# Mutating a minibinder against UPF0235 protein F2P47_03105

The target is UPF0235 protein F2P47_03105 from Alphaproteobacteria.

Target sequence: MSSLPLRKLPDGVAVTIRVTPKGGADRIDGLGADAEGRSFLKLRVKDVPEKGKANAAVIKLLAKAWGFPPSAVEIAAGDTGRVKTVVLRGEGRYERLEAWFGALPE

Starting binder sequence: DFKFRSRQEEDVQDLVLDLLEQSPPGRWGRAAERVARRARALGVSRRRVLAVAAYVAREVVKDPRLKALLLRDFRRALREVYSQ

Predicted complex (target, then binder):
Amino acid sequence: MSSLPLRKLPDGVAVTIRVTPKGGADRIDGLGADAEGRSFLKLRVKDVPEKGKANAAVIKLLAKAWGFPPSAVEIAAGDTGRVKTVVLRGEGRYERLEAWFGALPE
Amino acid sequence: DFKFRSRQEEDVQDLVLDLLEQSPPGRWGRAAERVARRARALGVSRRRVLAVAAYVAREVVKDPRLKALLLRDFRRALREVYSQ
Repeated sequence: MSSLPLRKLPDGVAVTIRVTPKGGADRIDGLGADAEGRSFLKLRVKDVPEKGKANAAVIKLLAKAWGFPPSAVEIAAGDTGRVKTVVLRGEGRYERLEAWFGALPE
Repeated sequence: DFKFRSRQEEDVQDLVLDLLEQSPPGRWGRAAERVARRARALGVSRRRVLAVAAYVAREVVKDPRLKALLLRDFRRALREVYSQ
């Protein structure tokens, strides 16, 4: 069955997200999975996909949701397409996000 | 600006974007049928599916020939799927 879209790193945690730009809202939509069963956190943002605008909105949205400053949230890969990897560095970050995902409604 | 009328219409936006990322233009006809079937199961009307597809095409498909092809394939698929 789907596991959480988290991967523990030596210095933090990586999160797989999927971002819909030009959506109707800046919102975290919940968990999703692709056809191969790989999970991701679904997001949508109102901003355009061009040069960092959607990425900036994503960083702001996740930082607020996770309770970290925006500088702690980095988009590491996935410049093409909607699926991206986000890195949150620091001790205990994997466990913090694991708990956050466990508290997601339905 | 375009306005989504429901969460289900936002789901249709995601399905159309999946189609564009996963299918070459030659396969858009069959892919649009799959999107239409899923949209109908979500309770989204034929007219609203087309409106969402047109919005996505306007925002994402820059080549006017490919945009026209996508919308033609969606109109055809919606006609086939929603006829029953």

Every structure and binding outcome here is computed, not measured.

## F4N/E21N

Problem: What happens when asparagine replaces both the binder's loop residue Phe4 and Glu21 in helix 1?

Solution: The modelled interaction gets much weaker, so the starting sequence remains the working design. Phe4 lies against target Gly23 and Gly24, while Glu21 forms a salt bridge with target Arg82. Asparagine offers neither a broad ring nor a charge, which may explain why this candidate cannot be placed reliably.

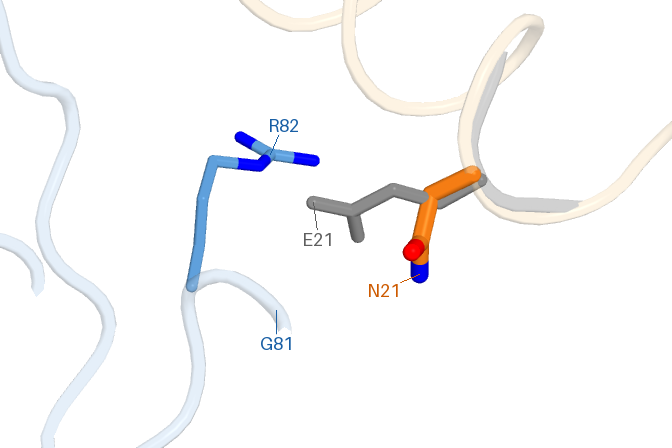
E21N overlaid on the earlier pose near target Gly81 and Arg82, with the old side chain gray, the new one orange and target residues blue. Throughout, dashed lines are the polar contacts of just the one model drawn; the text goes by what most predictions agree on, which may be fewer bonds.

## Q13D/D14N

Problem: What if binder helix 1 takes aspartate at Gln13 and asparagine at Asp14?

Solution: The modelled interaction weakens sharply, leaving no dependable pose. In the working design, Gln13 hydrogen-bonds to the target's Lys22 backbone and Arg44, and Asp14 pairs with target Arg18 and Arg44. Net charge is preserved, so the placement of the acid and amide probably matters.

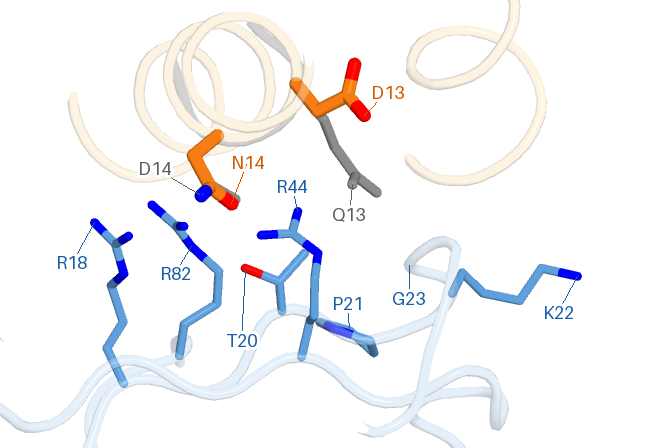
Q13D/D14N overlaid on the earlier pose, near target Arg18, Thr20, Lys22 and Arg44.

## A54R/V60L

Problem: How does the binder fare with arginine for Ala54 and leucine for Val60, both in helix 3?

Solution: The modelled interaction gets stronger, and both mutations are kept. Neither original residue touches the target consistently, nor does Arg54. Leu60, however, rests against target Pro21 and Pro49, and binder Gln13 gains a hydrogen bond to that Pro21's backbone. Leucine's longer nonpolar reach plausibly suits the proline rings, although neither mutation is tested alone.

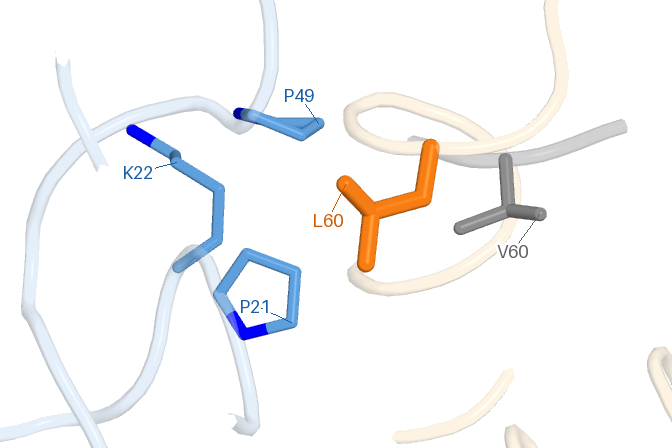
V60L beside target Pro21, Lys22 and Pro49.

## L78A

Problem: What follows from trimming Leu78, in binder helix 4, to alanine?

Solution: This strengthens the modelled interaction, and L78A joins the working design. Neither side chain makes a lasting target contact, but binder Asp14 gains a salt bridge with target Arg82. The effect is presumably indirect, perhaps through a shift in how the helices settle together.

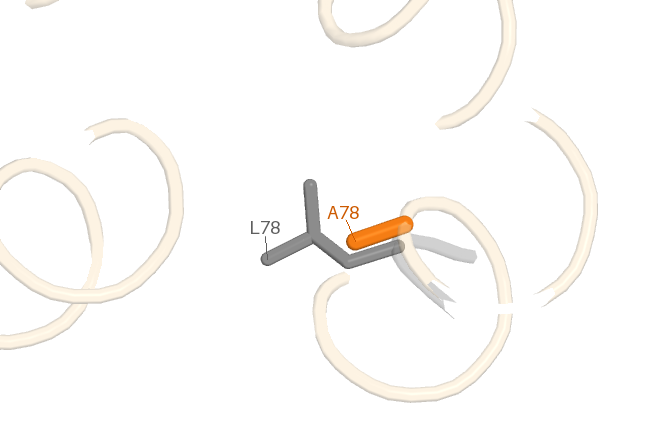
L78A, with no target residue near enough to draw.

## F4T/E10Q

Problem: What if the binder's loop residue Phe4 becomes threonine and Glu10 in helix 1 becomes glutamine?

Solution: A much weaker modelled interaction results, with no trustworthy placement. The candidate gives up the ring covering target Gly23 and Gly24, along with the charge that pairs Glu10 with target Arg27. Either loss could be responsible, and neither mutation is kept.

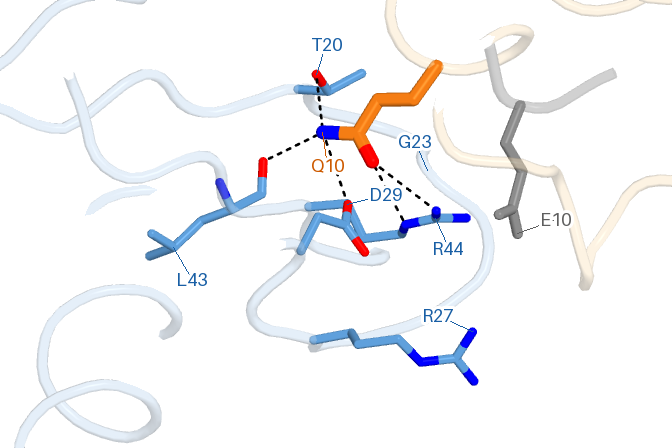
E10Q with nearby target residues, including Arg27, Asp29 and Arg44.

## Q13H/Y55F

Problem: How do histidine for Gln13 in binder helix 1 and phenylalanine for Tyr55 in helix 3 compare?

Solution: The modelled interaction gets weaker, and the pair is dropped. His13 keeps the hydrogen bond to the target's Lys22 backbone but loses glutamine's contacts with target Thr20, Pro21 and Arg44. Phe55 still touches Lys22 but lacks the hydroxyl that bonds to its backbone. Binder Asp14 also loses target Arg82. The thinner polar network is a likely cause.

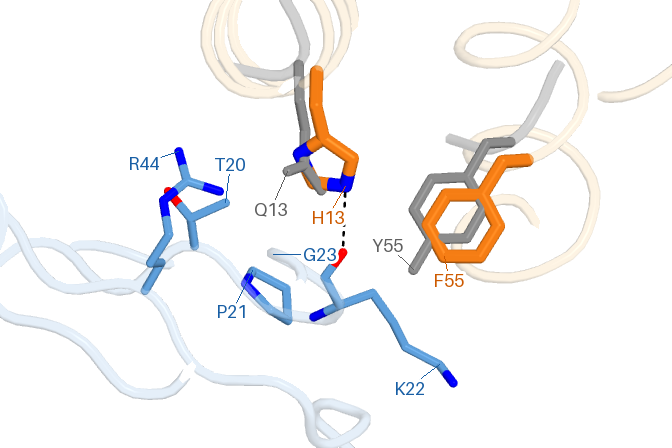
Q13H/Y55F near target Thr20, Pro21, Lys22 and Arg44.

## R7W/D14W

Problem: What does tryptophan do in place of both Arg7 and Asp14 in binder helix 1?

Solution: The modelled interaction becomes far weaker, and the working design stands. Replacing Arg7 removes a like charge near target Arg27, but replacing Asp14 removes salt bridges to target Arg18, Arg44 and Arg82. Lost pairing and added bulk may outweigh any relief, though the new pose is too uncertain to tell.

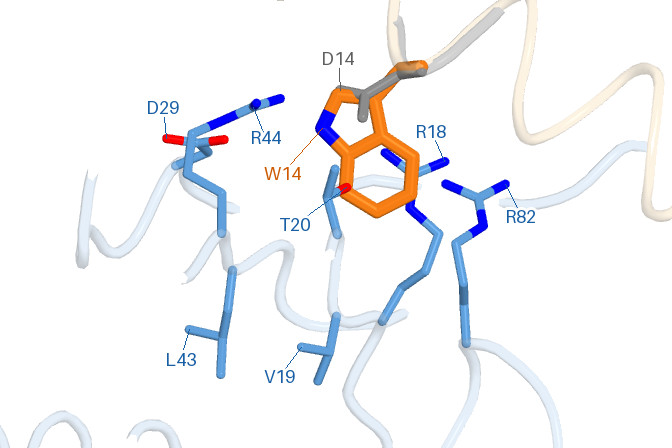
D14W overlaid on the earlier pose, near target Arg18, Thr20, Arg44 and Arg82.

## D14Y/D18I

Problem: What if Asp14 and Asp18, a turn apart on binder helix 1, become tyrosine and isoleucine?

Solution: The modelled interaction weakens greatly, and the candidate, lacking a credible pose, is discarded. In the working design both aspartates pair with target Arg18 and Arg82, and Asp14 also reaches target Arg44. Larger, uncharged side chains seem poorly matched to this positive patch.

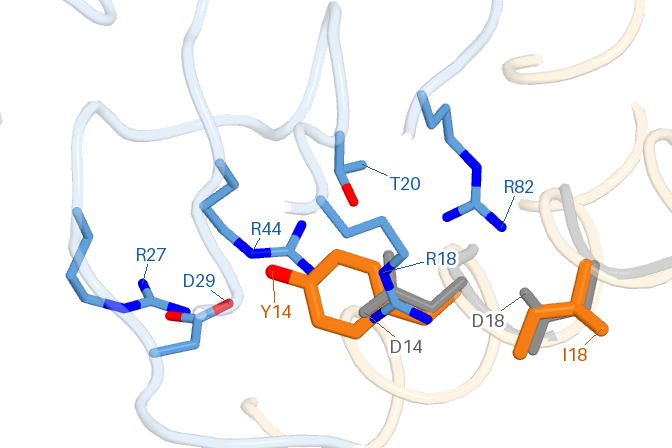
D14Y/D18I overlaid on the earlier pose, near target Arg18, Arg44 and Arg82.

## R46E

Problem: What comes of reversing the charge of Arg46, in binder helix 3, with glutamate?

Solution: It weakens the modelled interaction, so Arg46 stays. Neither residue steadily contacts the target, yet binder Asp14 loses its bridge to target Arg82 and binder Leu60 loses contact with target Lys22. The cause appears indirect, and extra negative charge is evidently not useful everywhere.

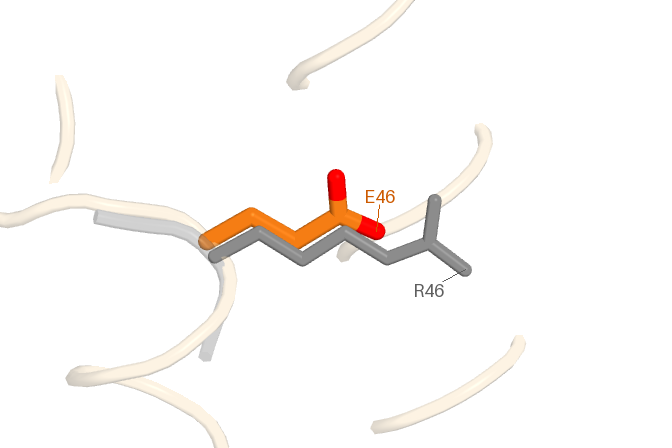
R46E, with no target residue within drawing distance.

## Q8R/L66K

Problem: How does the binder respond to arginine for Gln8 in helix 1 and lysine for Leu66 in helix 4?

Solution: The modelled interaction grows stronger, and this candidate becomes the working design. Neither position engages the target consistently before or after, so the contacts do not explain the gain.

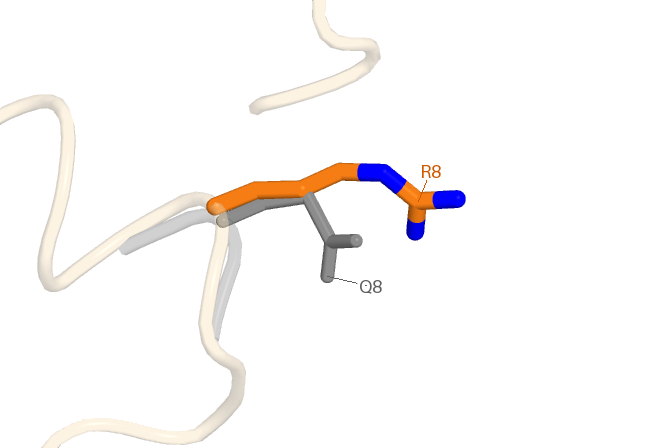
Q8R, with no target residue close enough to show.

## E21W

Problem: What if Glu21 in binder helix 1 alone changes to tryptophan?

Solution: The modelled interaction gets much weaker, so Glu21 is retained. Glutamate both lies along target Arg82 and pairs with its charge, whereas the tryptophan candidate finds no convincing pose. Together with the earlier candidate carrying asparagine here, this suggests that the charge matters.

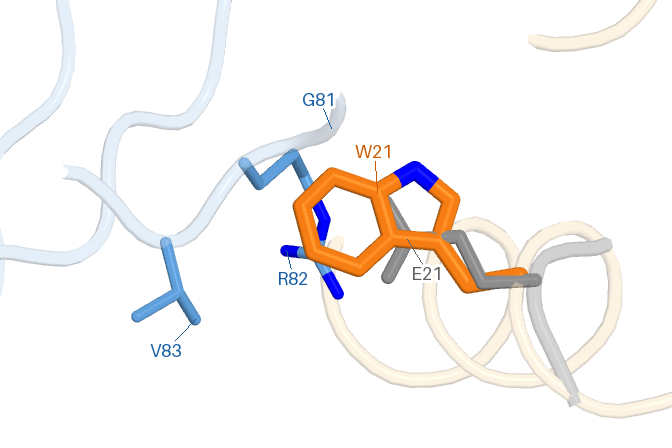
E21W overlaid on the earlier pose, near target Gly81, Arg82 and Val83.

## L17Q

Problem: How does glutamine compare with Leu17 in binder helix 1?

Solution: It makes the modelled interaction far weaker and is not kept. Both residues touch target Arg82, but with glutamine, binder Asp14 loses its bridge to that arginine, while binder Glu10 gains a backbone hydrogen bond with target Arg44. Leucine's nonpolar surface may hold Arg82 in position for the neighbouring acids.

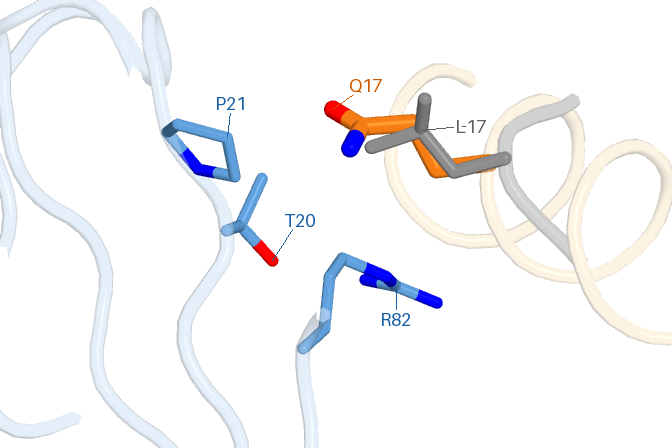
L17Q beside target Thr20, Pro21 and Arg82.

## Y55Q

Problem: What happens when Tyr55 in binder helix 3 becomes glutamine?

Solution: The modelled interaction weakens markedly, with no reliable pose, and Tyr55 stays. Tyrosine leans on target Lys22 and hydrogen-bonds to its backbone. Glutamine can also donate hydrogen bonds, but probably lacks the reach and flat surface to do both jobs.

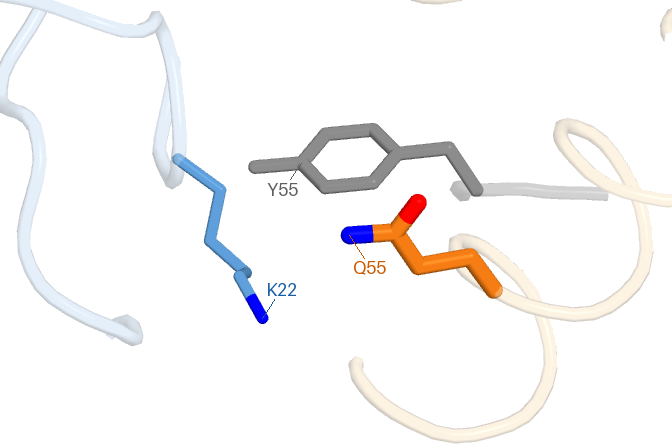
Y55Q beside target Lys22.

## L17A

Problem: What is the effect of shortening Leu17 in binder helix 1 to alanine?

Solution: The modelled interaction is much weaker, and the working design is unchanged. Alanine removes most of the side chain that meets target Arg82, and the binder's placement becomes uncertain. Considered with L17Q, this implies a need for both size and nonpolar character.

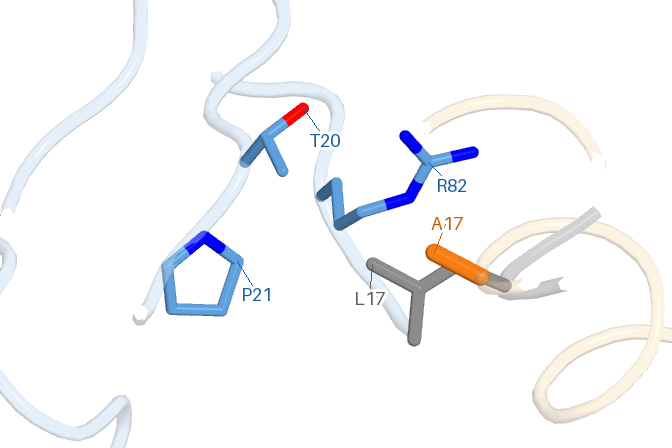
L17A near target Thr20, Pro21 and Arg82.

## Q13H/K62P

Problem: What if histidine replaces Gln13 in binder helix 1 while proline replaces the loop residue Lys62?

Solution: The modelled interaction gets weaker, and neither mutation is adopted. His13 again keeps only the bond to the target's Lys22 backbone, and Pro62 loses lysine's salt bridge with target Glu50. Binder Leu17 gains contact with target Pro21, but binder Asp14 loses target Arg82. Both mutations may contribute.

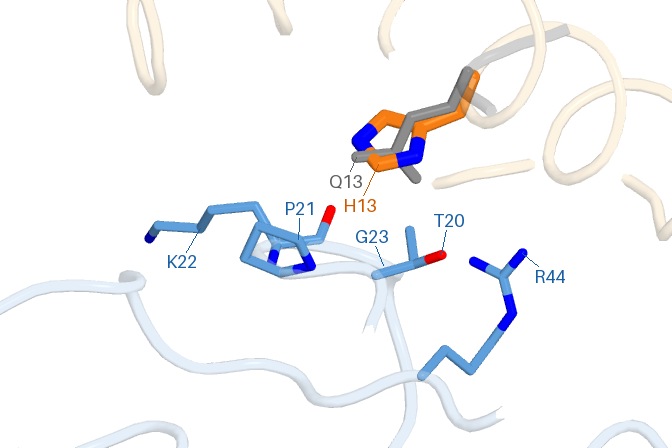
Q13H near target Thr20, Pro21, Lys22 and Arg44.

## D14A/K66L

Problem: What results when Asp14 in binder helix 1 becomes alanine and Lys66 in helix 4 reverts to leucine?

Solution: The modelled interaction weakens severely, and the candidate, with no dependable pose, is set aside. Alanine cannot reproduce Asp14's bridges to the target arginines or its hydrogen bond to target Thr20. That is the likelier cause, since Lys66 has no steady target contact and earlier working designs tolerate Leu66.

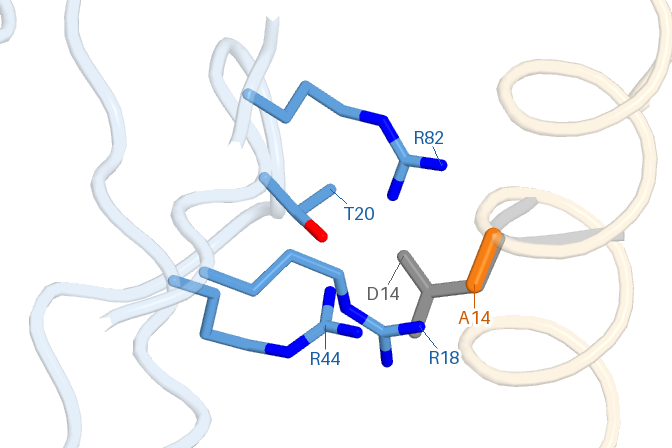
D14A near target Arg18, Thr20, Arg44 and Arg82.

## A54R/V60L/L78A/Q8R/L66K

The best design overall combines these mutations, and its modelled interaction is much stronger than the starting binder's.

Final sequence: DFKFRSRREEDVQDLVLDLLEQSPPGRWGRAAERVARRARALGVSRRRVLAVARYVARELVKDPRKKALLLRDFRRAAREVYSQ

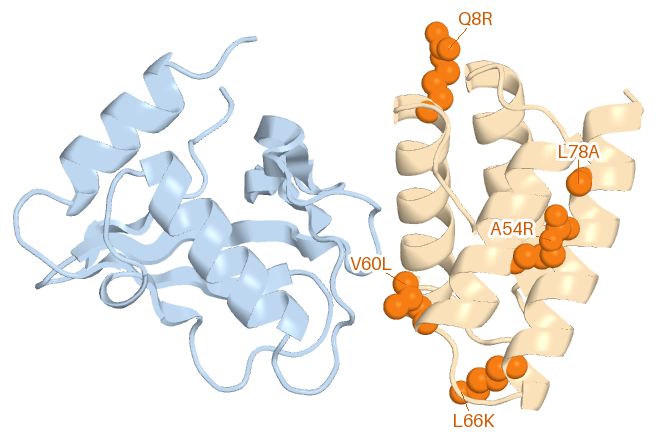
The final complex, with the target pale blue, the binder pale orange and side chains that differ from the start as orange spheres.

What does this target want from a binder? The predictions favor an acidic face on helix 1. Binder Asp14 sits among target Arg18, Arg44 and Arg82, binder Glu10 pairs with target Arg27, and binder Asp18 and Glu21 pair with target Arg82. Within that face, they favor a sizeable nonpolar Leu17 and a hydrogen-bonding Gln13.

Against the target's loops, the favored binder places aromatic Phe4 on target Gly23 and Gly24, Tyr55 and acidic Glu59 on target Lys22, nonpolar Leu60 on target Pro21, Lys22 and Pro49, and basic Lys62 on target Glu50. Several of these preferences rest on paired mutations, and Glu59 is never varied.

The predictions disfavor replacing the helix 1 acids with neutral or bulky residues, making Leu17 small or polar, and exchanging Tyr55 for glutamine. Binder positions without target contacts, such as 46 and 78, can shift the modelled interaction either way and need checking individually.